How a nanobody's side chains meet a greasy, proline-edged face of FeoA

The face of FeoA that this nanobody covers is mostly greasy. Two helices and a pair of strands supply much of it, a proline-rich loop borders it, and a few polar and charged residues are scattered through it. The target is a small bacterial protein, FeoA from Gammaproteobacteria, associated with the uptake of ferrous iron. Everything here, the structures as much as the verdicts on binding, comes from computation rather than the laboratory, and any of it may turn out to be wrong.

Target, FeoA: MTQTASLWNVTKGGKATVQSFVGISAIYLQRMREIGIDVGAEIICVNRPPFSAPRQFQICDGVFSLDKSIASSIQVSYA

Starting nanobody: QVQLQESGGGLVQPGGSLRLSCAASGSITSDYQGGWYRQAPGKQREPVAISASEDRGEYAEPVKGRFTISRDNAQNKVYLQMNSLKPEDTAVYYCWLYDHLAFRISWGQGTQVTVSS

Predicted structure:
Amino acid sequence: MTQTASLWNVTKGGKATVQSFVGISAIYLQRMREIGIDVGAEIICVNRPPFSAPRQFQICDGVFSLDKSIASSIQVSYA
Amino acid sequence: QVQLQESGGGLVQPGGSLRLSCAASGSITSDYQGGWYRQAPGKQREPVAISASEDRGEYAEPVKGRFTISRDNAQNKVYLQMNSLKPEDTAVYYCWLYDHLAFRISWGQGTQVTVSS
């Protein structure tokens, strides 16, 4: 059974697949696609600093920091 | 790319106050996130405060009630007001900002704060 969740809530070490985007502007969507975030992309949460600080995710060959607003706009399913 | 310069560090007696300033160059939007980390000798860098909005912050428990983060978006500055300083607050304090166009965190070079008699 596939569960959907916000990328923001994926636990450290968790692997998720992008399903959809909600509530995000075209500018940020274009930027996300340039680093490999699009439907079907596989994302791994590599670090979750305390508070609501940006969290680190592995996407393709890179590690990127996504803040709560951006990561919450990305709906994922667990692998 | 945002570049950061901290200032306001120094030597202060226990119970004293310092105000750290972080000047950012480059483009900053009003919805950016920023904050302060610190690193004491031989310790890992730890979070101190995060500016969640222009008038709201989140704080590490050891500094709650003593430190206040603020920002001035018109001047591209983030501040850390440090009151009731204790020797255990001695550390290099680092400003950081989130670059929402590059999806990365930018760090300053740090400013030394020493609390000693």
């Amino acid at each position: 059974m596939t569960q959907t969740a916000s990328l923001w809530n994926v636990t450290k070490g968790g692997k998720a697949t992008v399903q959809s985007f909600v509530g995000i502007s075209a500018i940020y969507l274009q930027r996300m696609r340039e680093i490999g975030i699009d439907v079907g992309a596989e994302i791994i949460c590599v670090n979750r600093p305390p508070f609501s600080a940006p969290r680190q995710f592995q996407i393709c060959d890179g590690v990127f920091s996504l803040d709560k607003s951006i990561a919450s706009s990305i709906q994922v399913s667990y692998a | 790319q945002v570049q950061l310069q901290e200032s306001g560090g120094g030597l202060v007696q226990p119970g004293g106050s310092l105000r750290l300033s972080c000047a950012a160059s480059g483009s900053i939007t009003s919805d950016y996130q920023g904050g302060w980390y610190r690193q004491a000798p031989g310790k890992q860098r730890e979070p101190v405060a995060i500016s969640a909005s222009e008038d709201r912050g989140e704080y590490a428990e050891p500094v709650k009630g003593r430190f206040t983060i603020s920002r001035d978006n018109a001047q591209n500055k983030v501040y850390l007001q440090m009151n009731s300083l204790k020797p255990e607050d001695t550390a290099v304090y680092y400003c950081w900002l989130y670059d929402h166009l590059a999806f990365r965190i930018s760090w300053g070079q740090g400013t030394q704060v020493t609390v000693s008699s």

Numbering runs straight along each chain. On the target, the greasy center includes M32, I35, F64, L66 and I70, with Y28 and R31 on a helix nearby, D67 just past a strand, and the loop running from P49 to P54. The nanobody meets the center mainly with CDR3: its F103 lies against the greasy residues, Y98 spans P54 to D67, and H100 sits by Y28. Its CDR2 covers the loop, with I50 and E58 against the target's F51. Each variant below is made from the running best, and its replacements are carried forward only if it does better.

1. What happens if F103, in the middle of CDR3, becomes isoleucine (F103I)? The variant is inferior by the score, so F103 stays. The phenylalanine touches the target's R31, M32, I35, F64, L66 and I70, and its backbone hydrogen-bonds with the backbone of S65. I103 keeps only R31, M32 and I35, and the backbone pairing goes too. H100 picks up contact with D67 and I70, but that does not make up the difference. A likely reason is that isoleucine, smaller and without a ring, fills less of the greasy patch.

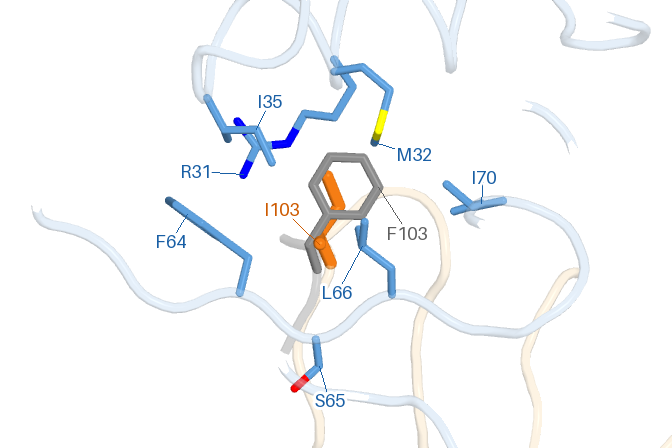
F103I, with the old side chain in gray, the new one in orange and the target's R31, M32, I35, F64, S65, L66 and I70 in blue. Dashes in these pictures mark polar contacts in a single prediction; some don't hold up in repeat predictions, and the text doesn't count them.

2. Can A52, a small residue in CDR2, be exchanged for tyrosine (A52Y)? This variant is more likely to bind, by the model, and becomes the running best. The alanine makes no lasting contact with FeoA. The binder's new Y52 rests against the target's S52, and its side chain hydrogen-bonds to that residue's backbone. Y98 also gains a hydrogen bond to D67, while E58 gives up one to the backbone of S52. The gain probably reflects what tyrosine has and alanine lacks: size, and a hydroxyl group.

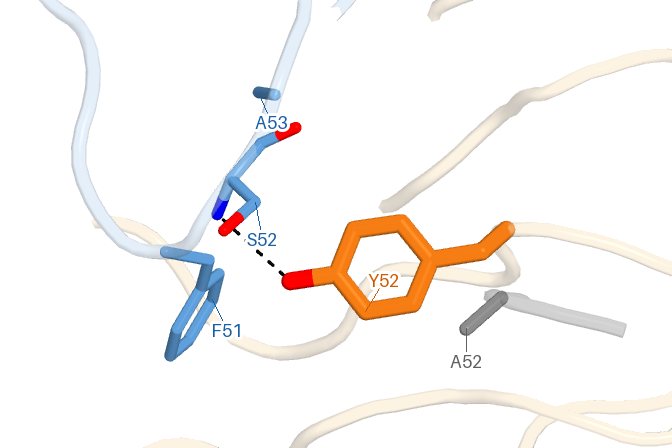
A52Y beside the target's F51, S52 and A53.

3. How does Y98, in CDR3, compare with a larger aromatic residue, tryptophan (Y98W)? The two are nearly level in predicted binding, and the running best keeps its tyrosine. W98 still lies against the target's P54, S65, L66 and D67, and reaches I70 as well. It keeps the hydrogen bond to the backbone of S65 but loses those to D67. The wider greasy contact may roughly pay for the lost polar ones.

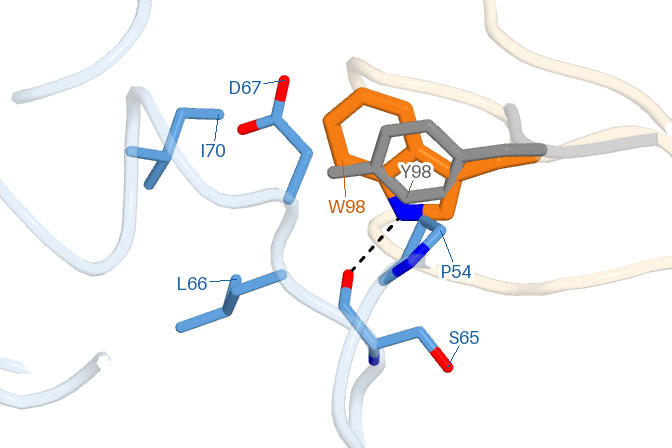
Y98W with the target's P54, S65, L66, D67 and I70.

4. What does the hydroxyl of the binder's Y52 contribute, if phenylalanine takes its place (Y52F)? The replacement is expected to reduce affinity, and Y52 remains. F52 still rests against the target's S52, but the hydrogen bond to that residue's backbone is gone, and so is the one between Y98 and D67. Since phenylalanine is essentially tyrosine without the hydroxyl, the polar end of the side chain seems to matter here, and not just its bulk.

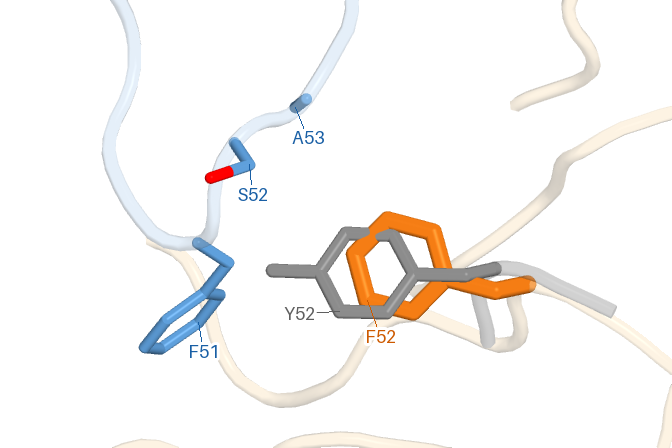
Y52F next to the target's F51, S52 and A53.

5. Could position 103 in CDR3 hold a charged residue, glutamate (F103E)? The variant is far less likely to bind, by the model, and is not carried forward. E103 forms a salt bridge with the target's R31 and keeps the backbone pairing with S65, yet it loses I35 and I70. Nearby, Q33 and H100 gain hydrogen bonds to D67, while Y98 loses its own and H100 lets go of its bond to Y28. The probable cost is that of placing a negative charge among greasy residues, which one salt bridge does not appear to repay.

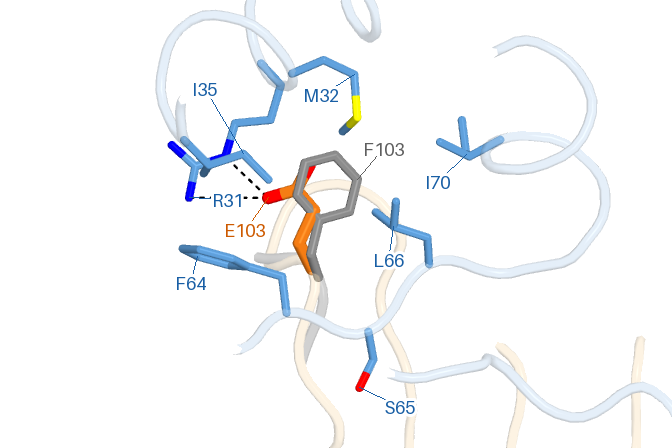
F103E among the target's R31, M32, I35, F64, S65, L66 and I70.

6. What if H100, in CDR3, is replaced by arginine (H100R)? The variant is superior by the score and is the new running best. The histidine touches and hydrogen-bonds to the target's Y28 alone. R100 stays against Y28, extends to D67 and I70, forms a salt bridge with D67 and hydrogen-bonds to S69. In CDR1, D31 also gains a hydrogen bond to Y28. A long, positively charged side chain plausibly suits a spot with an acidic residue within reach.

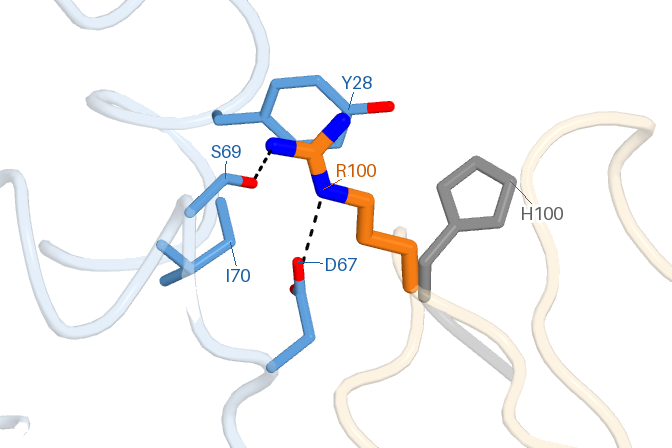
H100R with the target's Y28, D67, S69 and I70.

7. Does Q33, in CDR1, have a workable substitute in histidine (Q33H)? The replacement is predicted to impair binding, and Q33 stays in the running best. The glutamine lies against the target's P54, whereas H33 turns to D67 instead. No other contact changes. Losing the proline may be part of the answer, but one contact traded for another does not really explain the result.

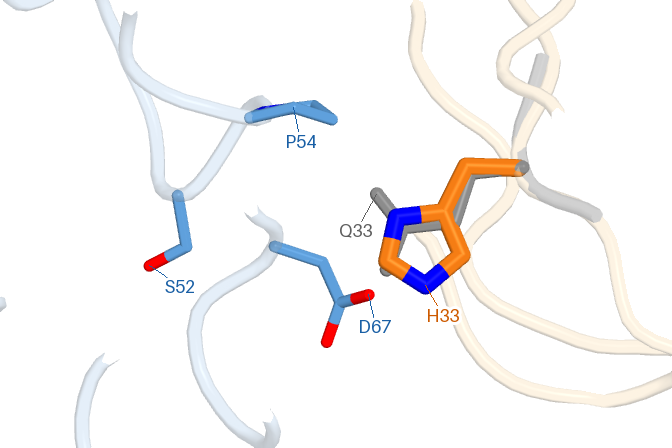
Q33H with the target's S52, P54 and D67.

8. Can a flexible, greasy side chain stand in for the ring of Y98 (Y98M)? The variant is inferior by the score, leaving the running best unchanged. M98 still touches the target's P54, S65 and L66, but its contact with D67 and all the hydrogen bonds of the tyrosine are gone. The surroundings shift as well: the binder's Y52 comes away from the target's S52 and W96 from A53, while P47, I50 and E58 gain contacts on the same loop. Methionine offers neither an aromatic ring nor a hydroxyl, which probably accounts for much of the loss.

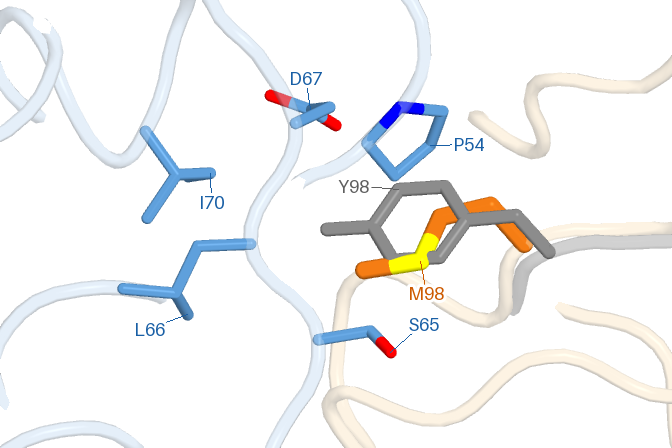
Y98M beside the target's P54, S65, L66, D67 and I70.

9. Does the length of the acidic side chain at position 54 in CDR2 matter (E54D)? Predicted binding is practically unchanged, so E54 is kept. Neither the glutamate nor the aspartate makes a lasting contact with FeoA. Both carry the same negative charge and differ little in size, so a flat result is unsurprising.

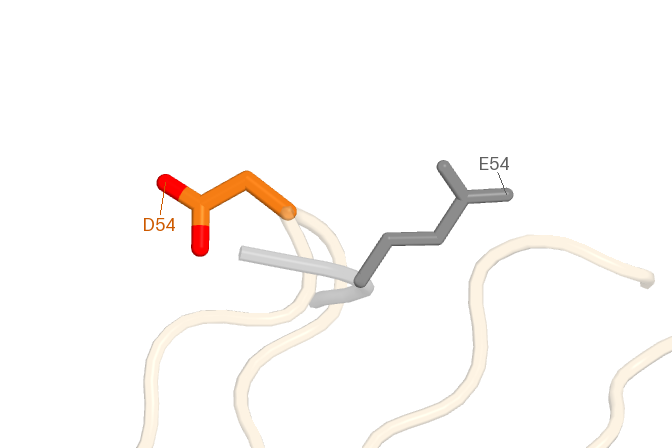
E54D, with the old binder laid onto the new pose and no target residue close enough to be drawn.

10. What follows from turning L101, in CDR3, into arginine (L101R)? By the score the variant neither gains nor loses appreciably, and the running best keeps L101. Both side chains lie against the target's Y28. The backbone of R101 adds a hydrogen bond to R31, while D31 of the binder loses its bond to Y28. One small gain and one small loss may simply cancel.

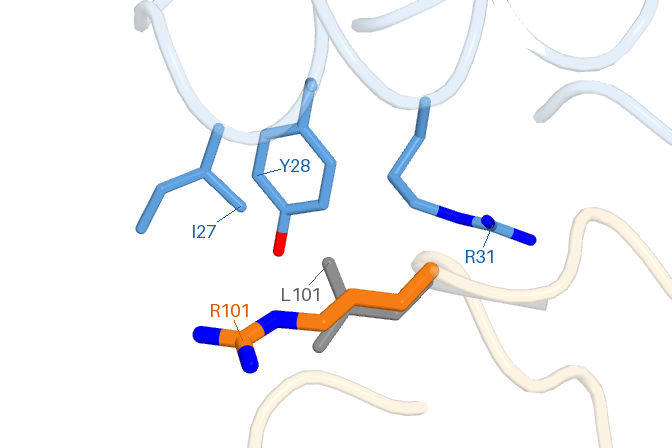
L101R with the target's I27, Y28 and R31.

11. How does position 98 take a positive charge, in the form of arginine (Y98R)? The replacement is expected to reduce affinity greatly, and Y98 stays. The model does not settle on a placement for R98 that can be trusted, so there are no new contacts to compare with the tyrosine's packing and hydrogen bonds. The loss of the aromatic ring is a reasonable suspect, but no more than that.

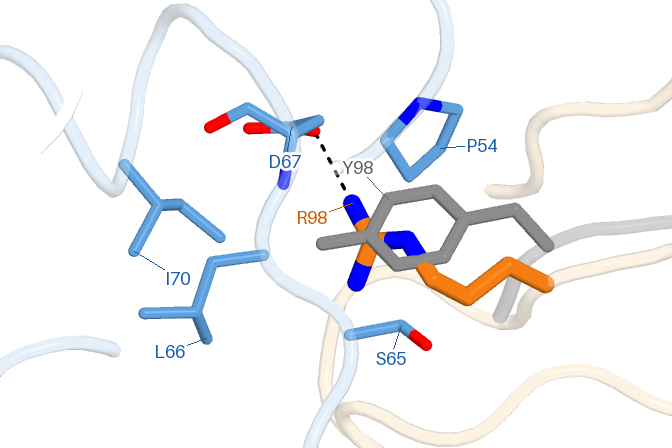
Y98R near the target's P54, S65, L66, D67 and I70.

12. Is there room for a slightly longer acid at D31, in CDR1 (D31E)? The model sees no real difference in binding, and D31 is retained. E31 keeps the hydrogen bond to the target's Y28. With charge and contact both preserved, there is little reason for the outcome to move.

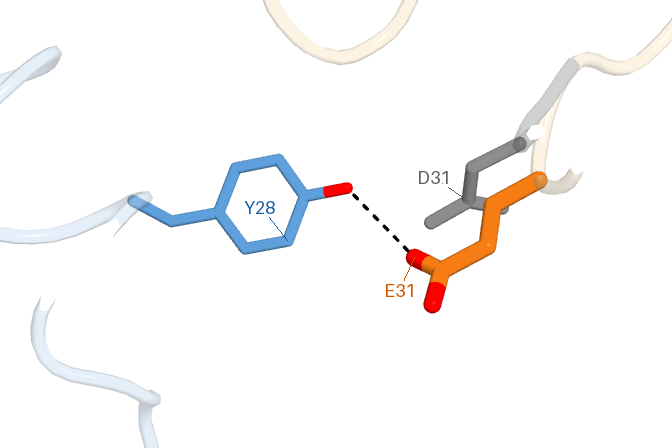
D31E beside the target's Y28.

13. What does one extra methyl group do at G34, in CDR1 (G34A)? The variant comes out about even with the running best, which keeps its glycine. Neither residue makes a lasting contact with the target. The change is small and away from the interface, which fits the result.

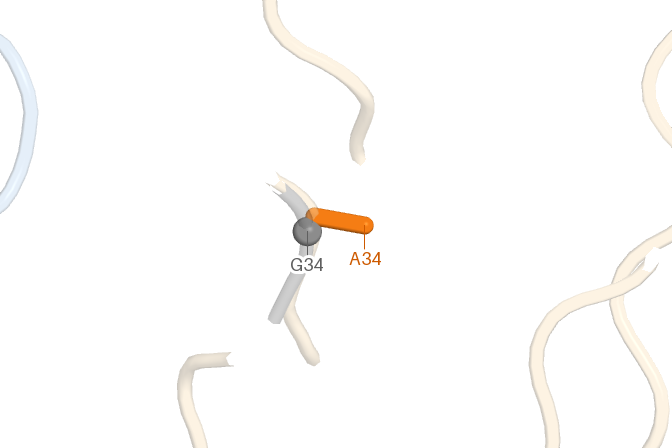
G34A, with no target residue close enough to be drawn.

14. What if three positions change together, two in CDR1 and one in CDR2 (D31E + Q33L + Y52L)? This variant is far inferior by the score, and none of it is carried forward. E31 keeps its hydrogen bond to the target's Y28. L33 moves from P54 to D67, and L52 holds on to nothing. E58 gains hydrogen bonds to the target's S52, but I50 and W96 both lose A53. D31E alone changes little, so suspicion falls on the two leucines, which cannot be told apart here. At position 52, leucine has no polar group to replace the tyrosine's hydrogen bond.

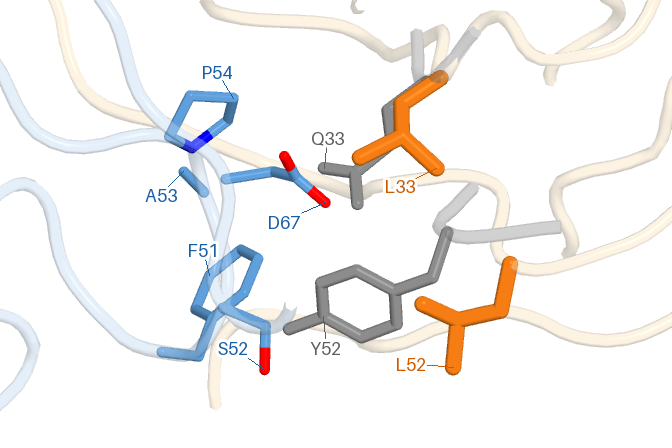
Q33L and Y52L with the target's F51, S52, A53, P54 and D67.

15. How does the binder fare with two lysines and a threonine, one in each CDR (Q33K + E58T + Y98K)? The combination is predicted to impair binding severely, and the running best stands. None of the three new side chains has a placement worth relying on, so their contacts explain nothing. What is given up is clearer: Q33 against the target's P54, E58 against F51, and the many contacts of Y98. Lysine at 98 brings the same charge as the arginine that did badly there, so it may well contribute, but the shares cannot be separated.

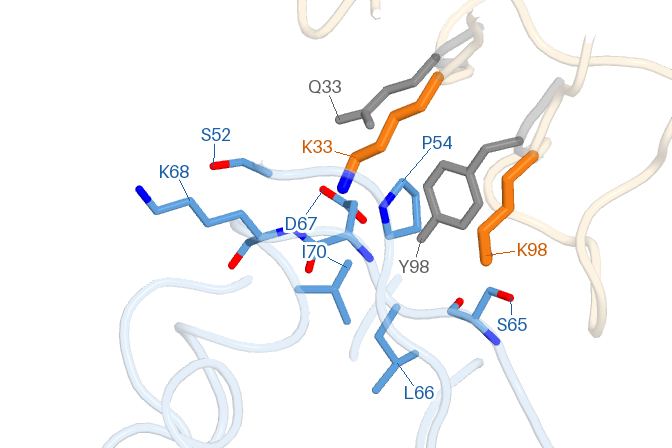
Y98K and Q33K, laid onto the earlier design's pose, with the target's S52, P54, S65, L66, D67, K68 and I70.

16. And a trio that removes two acids and adds one, across all three CDRs (D31I + D55G + L101D)? It is expected to enhance affinity, and all three replacements enter the running best. I31 loses the hydrogen bond to the target's Y28, and position 55 makes no lasting contact before or after. D101 hydrogen-bonds to Y28 and forms a salt bridge with R31. Y32 also gains contact with D67, and F103 with Y28. An acid beside R31 is a plausible source of the gain, but the three changes came together and the credit cannot be assigned.

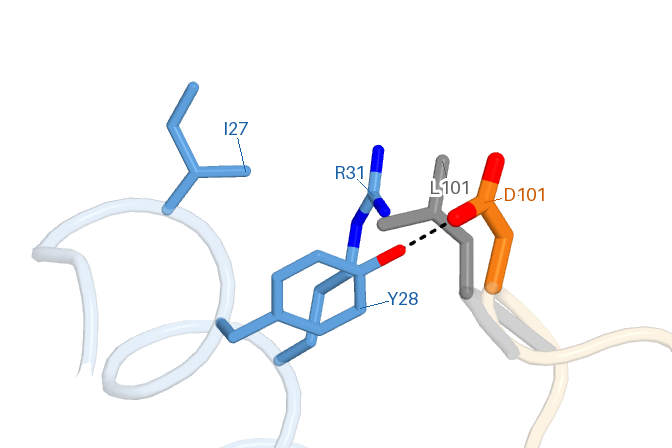
L101D with the target's I27, Y28 and R31.

17. What becomes of the interface when one CDR2 and two CDR3 residues change at once (Y52N + R100G + I105R)? The variant is far less likely to bind, by the model, and the running best is untouched. N52 only grazes the target's S52, G100 only grazes Y28, and R105 keeps P54 but loses S65. Y98 also drops its hydrogen bond to D67. New contacts from Y32, Q33 and I50 do not compensate. Glycine has no side chain with which to pair with D67, which probably hurts, though the three effects remain entangled.

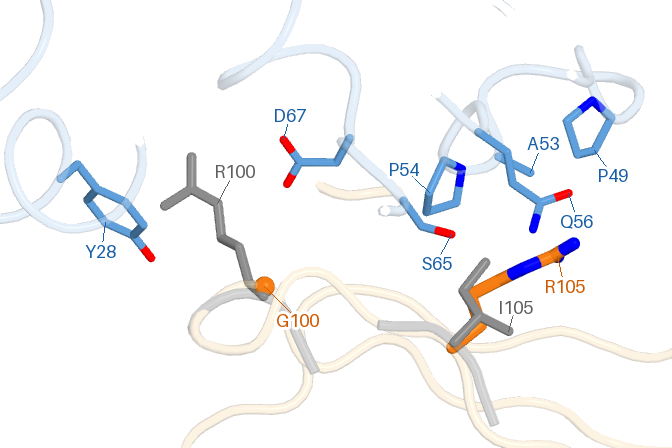
R100G and I105R with the target's Y28, P49, A53, P54, Q56, S65 and D67.

18. What about a set with one replacement in each CDR (Y32L + Y59M + R100N)? By the score it is much inferior, so all three original residues stay. L32 has only a faint touch on the target's D67, and M59 meets F51 as lightly as Y59 did. N100 holds Y28 but loses D67, S69 and I70. Y98 loses its hydrogen bond to D67, and F103 its contact with Y28. Asparagine is uncharged and cannot form the arginine's salt bridge, a likely factor, though not one isolated here.

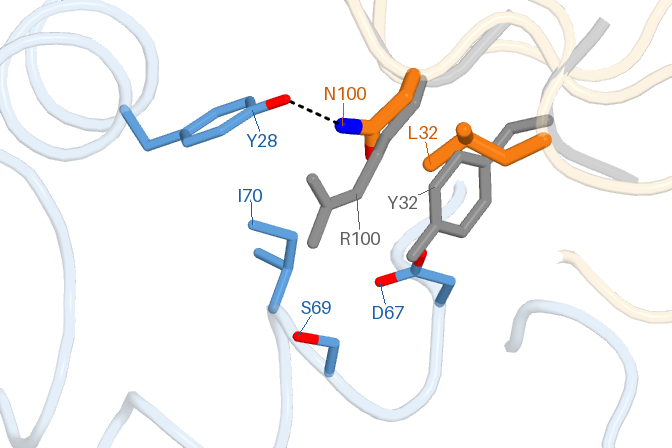
R100N and Y32L with the target's Y28, D67, S69 and I70.

19. Does Y32, in CDR1, need to be a tyrosine, or will threonine do (Y32T)? Predicted binding stays essentially level, and the running best keeps Y32. The threonine makes no lasting contact, so the touch on the target's D67 disappears, and Y98 also loses L66. The contact made by Y32 apparently adds little to the prediction.

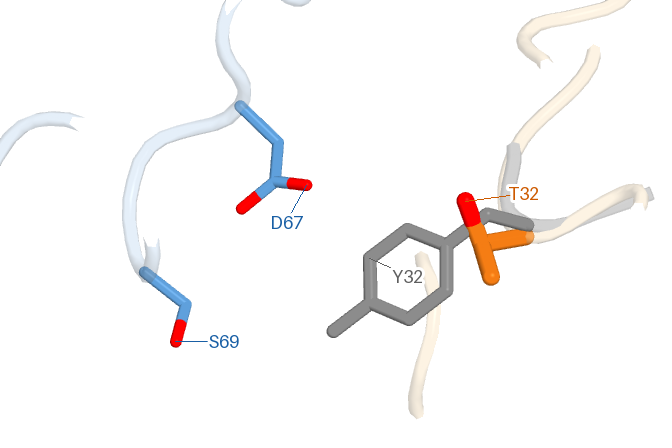
Y32T with the target's D67 and S69.

The overall best is the variant that joined D31I, D55G and L101D to the earlier A52Y and H100R. By the score it is far superior to the starting nanobody.

Final nanobody: QVQLQESGGGLVQPGGSLRLSCAASGSITSIYQGGWYRQAPGKQREPVAISYSEGRGEYAEPVKGRFTISRDNAQNKVYLQMNSLKPEDTAVYYCWLYDRDAFRISWGQGTQVTVSS

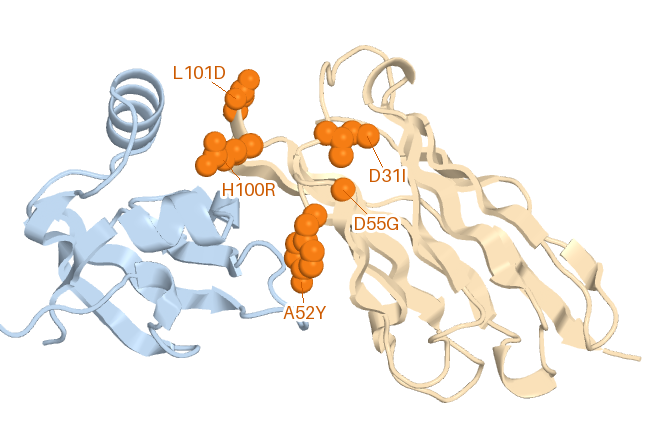
The whole final complex, with the target in pale blue, the binder in pale orange and the side chains that differ from the start as orange spheres.

What does this face of FeoA want from a binder? The predictions favor a large aromatic residue at 103, set against the greasy center; isoleucine is too little there, and glutamate is much worse despite its salt bridge. At 98 they favor an aromatic ring, tyrosine or tryptophan about equally, over methionine and especially over arginine. At 52 they favor tyrosine, whose hydroxyl reaches the backbone of the target's S52; alanine and phenylalanine both do worse.

At 100 the predictions favor arginine, paired with the target's D67, over histidine. Glycine and asparagine appear there only in combinations that fail badly, which agrees but does not prove the point. Glutamine at 33 is preferred to histidine, for reasons the contacts leave unclear. Aspartate at 101, facing R31, looks promising but was never tried alone, and arginine there makes little difference. Positions 34 and 54 tolerate the small changes tried, as does 32 when changed to threonine.

The things to avoid, on these predictions, are a negative charge in the greasy center, a positive charge at 98, and any trade that gives up the polar contacts with S52 or D67 without putting something equally good in their place.